Shaping a nanobody against amicyanin

The target is amicyanin from Pseudomonadota: MRRPSIALLMALSLGMAVGSAQTVCAEPAVHTVTIDSMQYSPPTLTVKVGETVVWVNRDPFPHTVTAQTGDFDSKGIAPGESWQFKPTKKGKFPYFCRFHPTMKGTLRVE

The starting nanobody, numbered sequentially like the target, is: EVQLVESGGGLVQPGGSLRLSCAASGRTFGIYIMAWYRQAPGKGRELVAGITNSGIIEYADSVKGRFTISRDNAKNTLYLQMNSLRPEDTAVYYCAALRPRYRGGRPVFSIDDLYWGQGTLVTVSS

Structure prediction before any mutation:
Amino acid sequence: MRRPSIALLMALSLGMAVGSAQTVCAEPAVHTVTIDSMQYSPPTLTVKVGETVVWVNRDPFPHTVTAQTGDFDSKGIAPGESWQFKPTKKGKFPYFCRFHPTMKGTLRVE
Amino acid sequence: EVQLVESGGGLVQPGGSLRLSCAASGRTFGIYIMAWYRQAPGKGRELVAGITNSGIIEYADSVKGRFTISRDNAKNTLYLQMNSLRPEDTAVYYCAALRPRYRGGRPVFSIDDLYWGQGTLVTVSS
Repeated sequence: MRRPSIALLMALSLGMAVGSAQTVCAEPAVHTVTIDSMQYSPPTLTVKVGETVVWVNRDPFPHTVTAQTGDFDSKGIAPGESWQFKPTKKGKFPYFCRFHPTMKGTLRVE
Repeated sequence: EVQLVESGGGLVQPGGSLRLSCAASGRTFGIYIMAWYRQAPGKGRELVAGITNSGIIEYADSVKGRFTISRDNAKNTLYLQMNSLRPEDTAVYYCAALRPRYRGGRPVFSIDDLYWGQGTLVTVSS
């Protein structure tokens, strides 16, 4: 009776410890930065390594997302298009638009 | 690929007006996205106004309601009408042209296809 009772508790623990709660297969977070009115919104974004950032160009003009450090460069993002990036390095990455150099943002990767 | 020559800069008092012109030479003016930029002393070059090849216009917030961009594709000329000028408008003004390229019918943009004029000085001082 001792092993059957322990096995019953293990069965309850198995139901509770079933990796269904601990093995949740969630997609990494996806973050959106909107390019509108010559601005990146939000101007500063914090993400974790392996998360995805999508820049959506809602301006009628092309823009870029170009890191000052050289770690990323979208090239031209045409009006109505988007560019996505999945950072692999932690750090602070100031970026700008190469067509509009006073247009600036910051990506923080933790 | 395209040559751009600005004119119309000068010295003007606050509250005054100037009209800048940018004459383009080379092929097919109508395909370019055109813009005016300016660079004040000690500052980076900033967009003032842009006009797409389809005629969509955007202004920097600092000039909205005071400046008007226009283009005349028949004359290969870009204009900037500057009204209610302020000392902070003092800068070298540059005409710029951006050539779209096409891959699979979609426009593609590169910094290498951005062309600049030599600039014209605007000084707003009493």

Every structure and binding outcome here is a prediction from a computed interface, not a measurement.

1. Binder R106 forms a salt bridge with target E81, while binder F109 rests against target P62, A78 and F99 and shares a backbone hydrogen bond with target G76. How does R106->K with F109->L compare with the starting design, our first incumbent? Its predicted affinity falls far short. No reliable complex emerges, perhaps because leucine cannot cover the ring's footprint or lysine lacks arginine's reach.

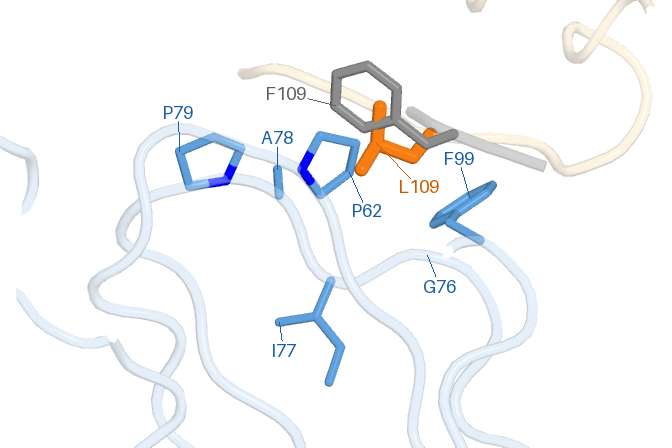
F109->L is shown near target P62, A78 and F99, with the old side chain gray, the new one orange and target residues blue. Only one of the repeated predictions is pictured each time, with dashes for its possible hydrogen bonds; the text counts only contacts that most of the models share.

2. Binder E58 touches target F61 and lies near the like charge of target D59, while binder P107 grazes target A78. Would E58->I with P107->E give a better binder? Yes, by prediction, and this becomes the incumbent. Binder I58 contacts target M38 and F61, and binder E107 still only grazes target A78, though binder I33 loses target P62. Trading charge repulsion for nonpolar contact is the likely benefit.

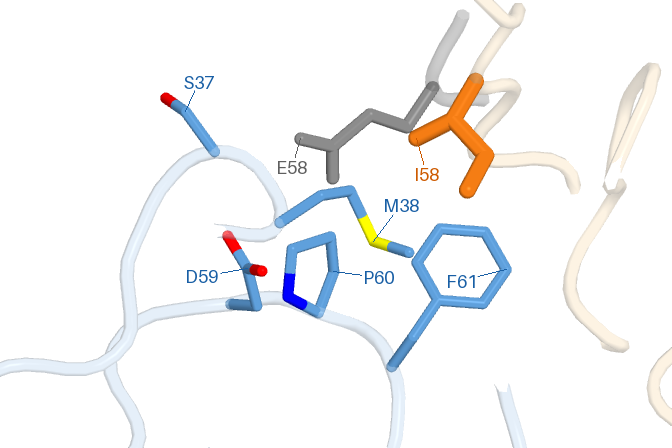
E58->I is shown beside target M38, D59 and F61.

3. Binder T52 leans on target F61, and binder F109 on target P62, A78, P79 and F99. Does T52->I with F109->N weaken the hold? Yes, the modelled hold is greatly reduced. The variant has no dependable placement, and small, polar asparagine probably suits that nonpolar patch poorly.

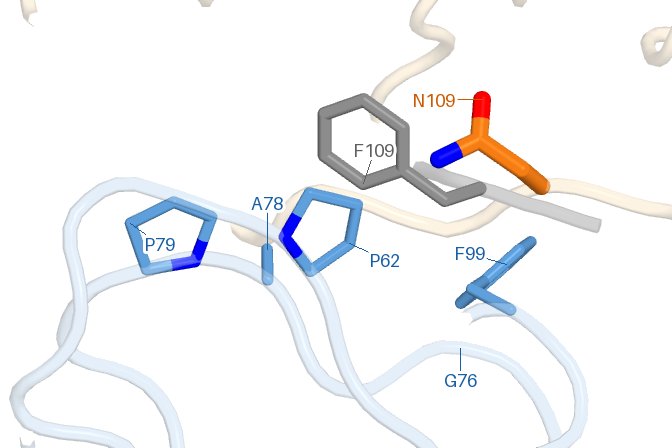
F109->N is overlaid on the incumbent's pose near target P62, A78 and F99.

4. Binder G50 skims target F61, and binder R106 pairs with target E81. Is G50->R with R106->Y a gain or a loss? Seemingly a large loss, as computed. The binding geometry is uncertain, but tyrosine cannot form the salt bridge, and arginine may be too bulky for glycine's place.

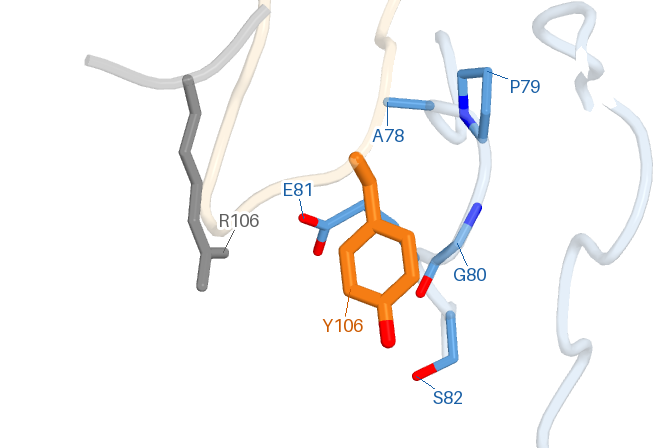
R106->Y is overlaid on the incumbent's pose near target E81.

5. Binder I33 contacts target F61, which binder I51 just brushes, and binder L98 meets target P62 and F99. Should I33->D, I51->A and L98->F together keep, gain or lose binding? They are expected to lose much of it. No convincing arrangement appears, and placing a charge against target F61 is one possible cost.

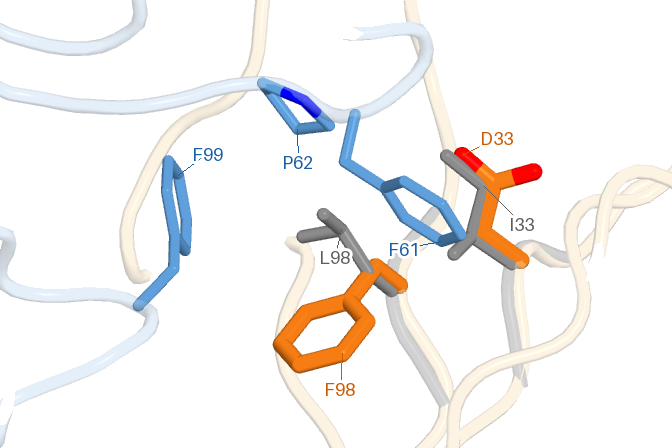
L98->F and I33->D are superimposed on the incumbent's pose by target F61, P62 and F99.

6. Binder I33 and I58 both touch target F61, with the latter also reaching target M38. How does I33->A with I58->L compare with the incumbent? It falls far short in predicted affinity. With no trustworthy pose, we can only suspect that alanine is too short or leucine differently shaped where it matters.

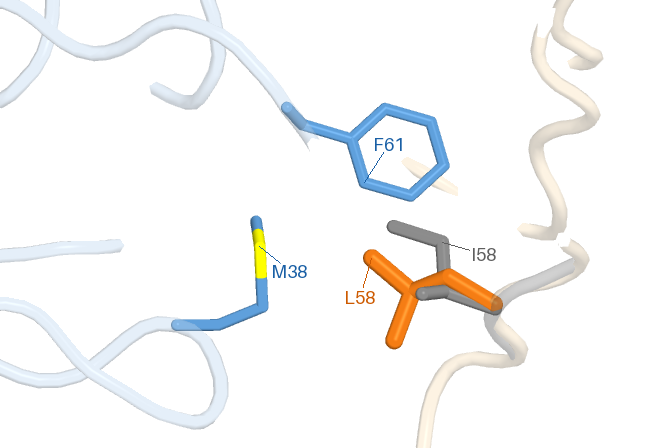
I58->L is overlaid on the incumbent's pose beside target M38 and F61.

7. In CDR3, binder L98 lies against target P62 and F99, while binder S110 hardly reaches the latter. Would L98->G with S110->K make a better binder? No, a much worse one is predicted. The complex is unresolved, although glycine removes a nonpolar side chain and may loosen the loop.

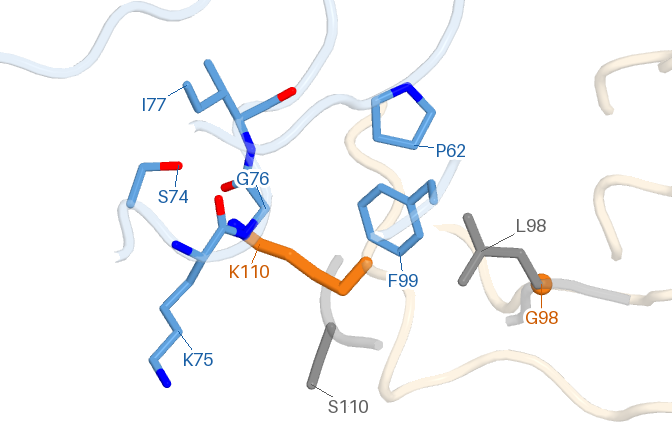
L98->G and S110->K are superimposed on the incumbent's pose near target P62, K75 and F99.

8. Binder I58 touches target M38 and F61, binder S110 grazes target F99, and binder I111 meets target R98 and F99. Do I58->N, S110->Y and I111->Y reduce the hold? Yes, the computed hold drops sharply. No clear pose results; asparagine may sacrifice nonpolar contact while two tyrosines crowd the loop.

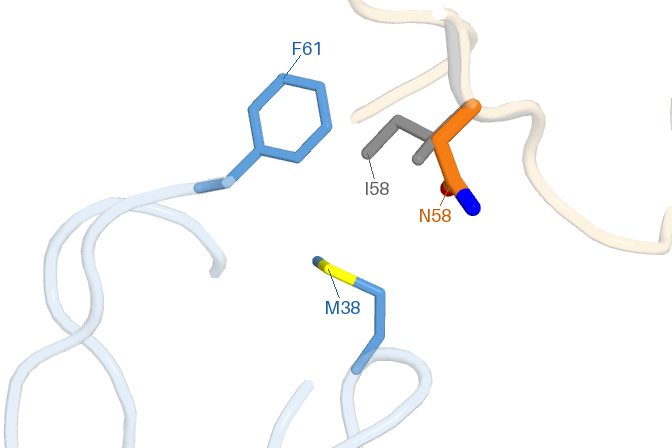
I58->N is overlaid on the incumbent's pose by target M38 and F61.

9. This trial again changes binder S110, at the fringe of target F99, and binder I111, against target R98 and F99. Is S110->D with I111->P a gain or a loss? Seemingly a loss, by prediction. Binder D110 and D112 gain salt bridges to target K75 and R98 respectively, and binder P111 adds target T64. Target P62 exchanges binder L98 for binder I33. These contacts do not explain the decline, though proline might strain the loop.

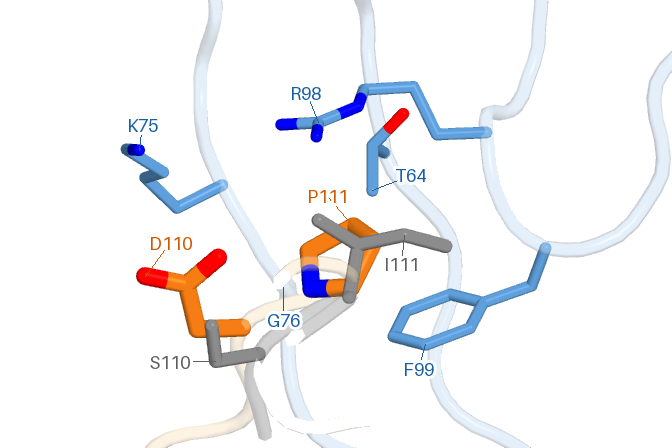
I111->P and S110->D are shown among target T64, K75, R98 and F99.

10. Binder R106 pairs with target E81, binder F109 covers the patch around target P62 and F99, and binder S110 skims its edge. Should R106->G, F109->L and S110->N keep, gain or lose binding? A heavy loss is expected. No credible complex forms, plausibly because the salt bridge and aromatic ring disappear together.

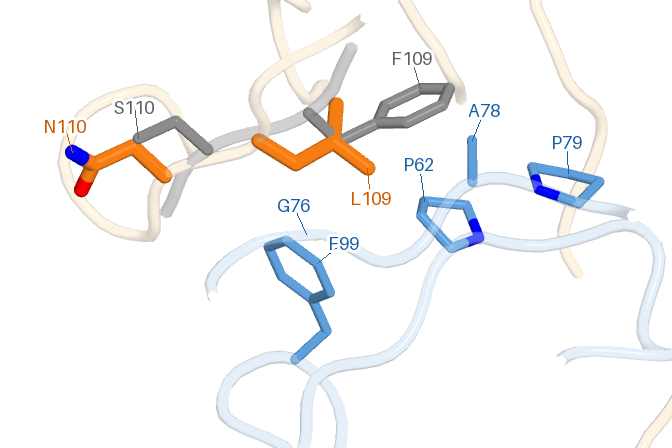
F109->L and S110->N are shown near target P62, A78 and F99.

11. In CDR2, binder T52 touches target F61 and binder I56 touches target P60. How does T52->N with I56->T compare with the incumbent? It outperforms it in predicted affinity and takes its place. Both contacts persist, binder N52 adds a hydrogen bond to the backbone of target P60, and binder I33 regains target P62. The amide's reach probably helps, though neither replacement is tested alone.

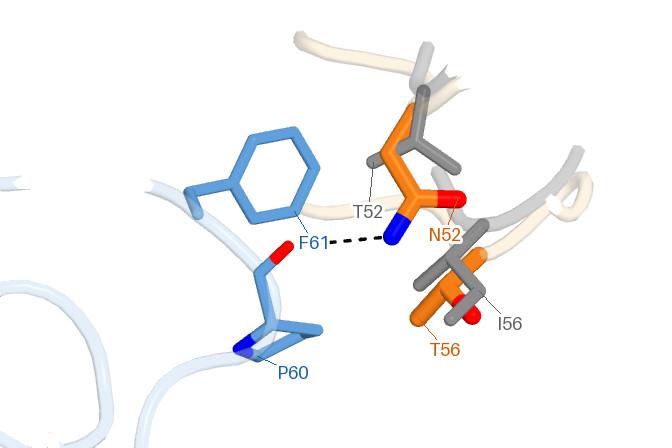
T52->N and I56->T are shown beside target P60 and F61.

12. Binder I58 spans target M38 and F61, while binder E107 brushes target A78. Would I58->V with E107->R give a better binder? No, the prediction is a worse one. Binder V58 keeps target M38 but trades target F61 for P60, and binder R107 only skims target A78 and P79. Valine may be too short to span the original pair, and the charge reversal could also matter.

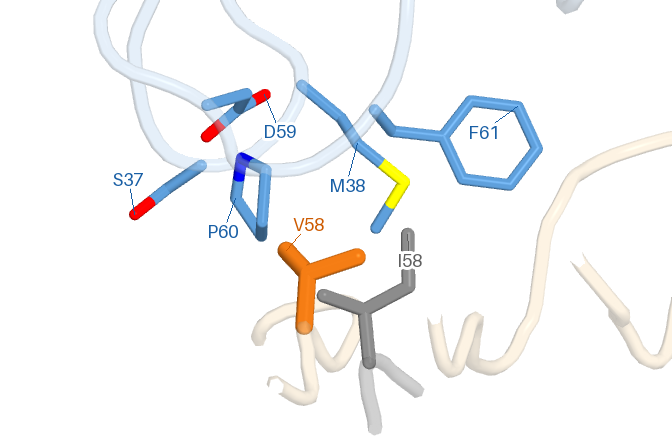
I58->V is shown with target M38, P60 and F61.

13. Binder F109 sits against target P62, A78, P79 and F99, and binder I111 against target R98 and F99. Does F109->I with I111->D loosen the hold? Yes, severely in the model. No reliable placement is found, suggesting that any attraction between aspartate and target R98 cannot repay the lost nonpolar surface.

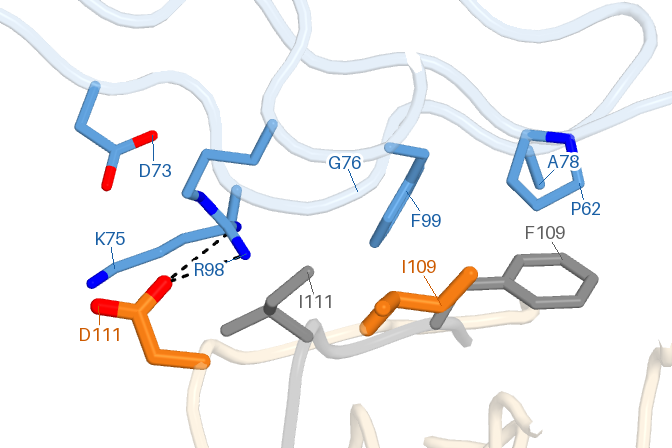
F109->I and I111->D are shown near target P62, R98 and F99.

14. Binder S54 has no lasting target contact, and binder S110 only grazes target F99. Is S54->D with S110->D a gain or a loss? Seemingly a large loss in computed binding. Neither aspartate gains a partner; binder N52 loses target F61, while binder I58 adds target D59 and P60. These shifts hardly explain so large a drop, though the added negative charge may contribute.

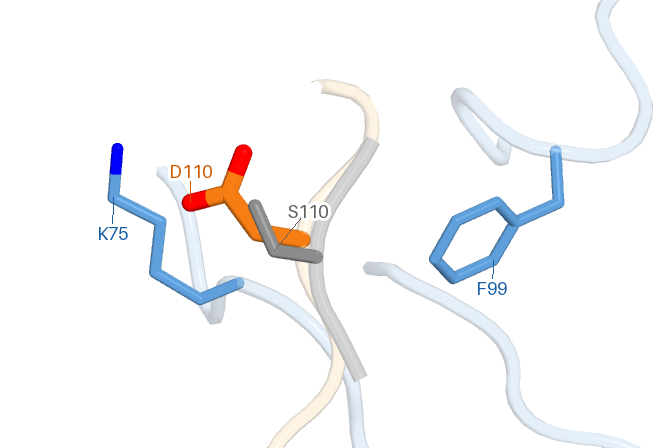
S110->D is shown near target K75 and F99.

15. Binder N52 bonds to the backbone of target P60 and touches target F61, while binder I58 meets target M38 and F61. Should N52->V with I58->V keep, gain or lose binding? It is expected to lose binding. Both valines contact target P60 and F61, and binder Y37 gains packing and a hydrogen bond with target H100. Losing the backbone bond and the contact with target M38 apparently outweighs this.

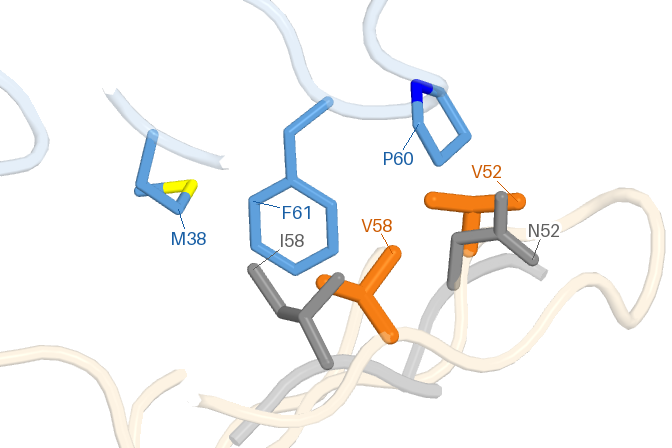
I58->V and N52->V are shown beside target M38, P60 and F61.

16. Binder I58 lies against target M38 and F61, whereas binder M34 and Y102 make no consistent target contact. How do M34->V, I58->Y and Y102->R together compare with the incumbent? They outperform it in predicted affinity, and all are carried forward. Binder Y58 keeps both partners, while binder V34 and R102 remain unengaged. Binder E46 picks up target T102, and binder L98 loses target P62. The broad tyrosine ring may fit better, but the other replacements could help indirectly.

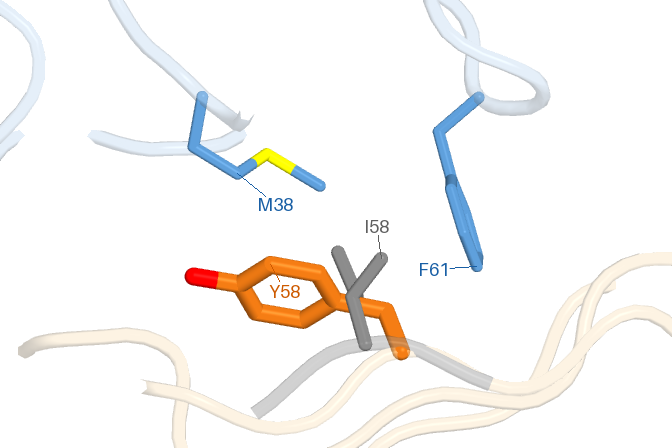
I58->Y is shown against target M38 and F61.

17. Binder I33 touches target F61 and P62, binder I51 skims target F61, and binder F109 covers target P62, A78 and F99. Would I33->T, I51->W and F109->L give a better binder? No, a far worse one is predicted. The pose is undetermined; smaller side chains may leave target P62 poorly covered, or tryptophan may distort CDR2.

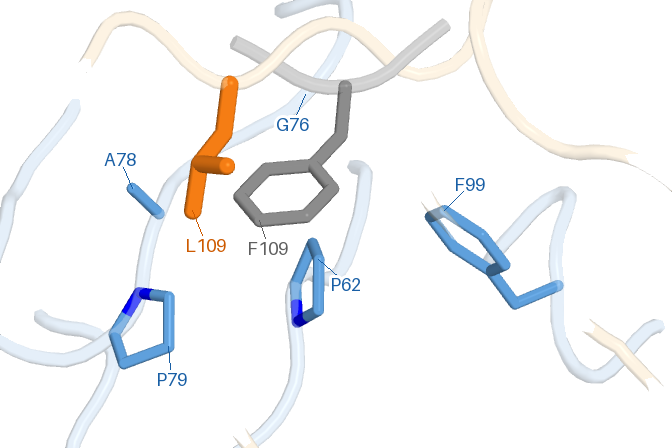
F109->L is shown among target P62, A78 and F99.

18. Binder T56 touches target P60, binder Y58 spans target M38 and F61, and binder E107 grazes target A78. Do T56->I, Y58->K and E107->S reduce the hold? Yes, the modelled hold is reduced. Binder I56 and S107 retain their predecessors' contacts, but binder K58 loses target M38 and binder E46 loses target T102. Flexible, charged lysine probably covers the nonpolar pair less well than a ring.

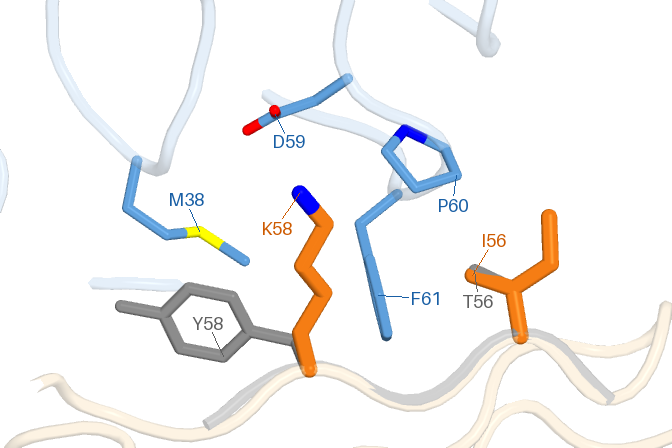
Y58->K and T56->I are shown near target M38, P60 and F61.

The best design comes from trial 16 and is predicted to bind far better than the start. It carries M34->V, T52->N, I56->T, E58->Y, Y102->R and P107->E: EVQLVESGGGLVQPGGSLRLSCAASGRTFGIYIVAWYRQAPGKGRELVAGINNSGTIYYADSVKGRFTISRDNAKNTLYLQMNSLRPEDTAVYYCAALRPRRRGGREVFSIDDLYWGQGTLVTVSS

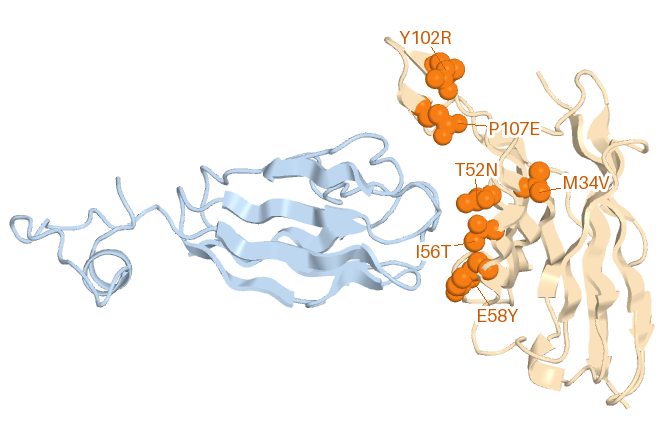
The final complex shows the target in pale blue and the binder in pale orange, with side chains that differ from the start as orange spheres.

The predictions favor covering target M38, F61, P62 and F99 with nonpolar surface. Binder position 58 does best with tyrosine, followed by isoleucine, each spanning target M38 and F61. Asparagine at binder position 52, accompanied by T56, adds a hydrogen bond to the backbone of target P60. Binder framework residues Y37, E46 and L47 also contact the target but are untested.

The predictions also favor keeping the binder's aromatic F109, aliphatic I33, L98 and I111, and positive R106 opposite target E81. Every variant changing any of these fares worse, though always with other replacements alongside. On that evidence, avoid shrinking these side chains, putting charges against the nonpolar patch, or replacing binder S110, even where a new salt bridge looks possible.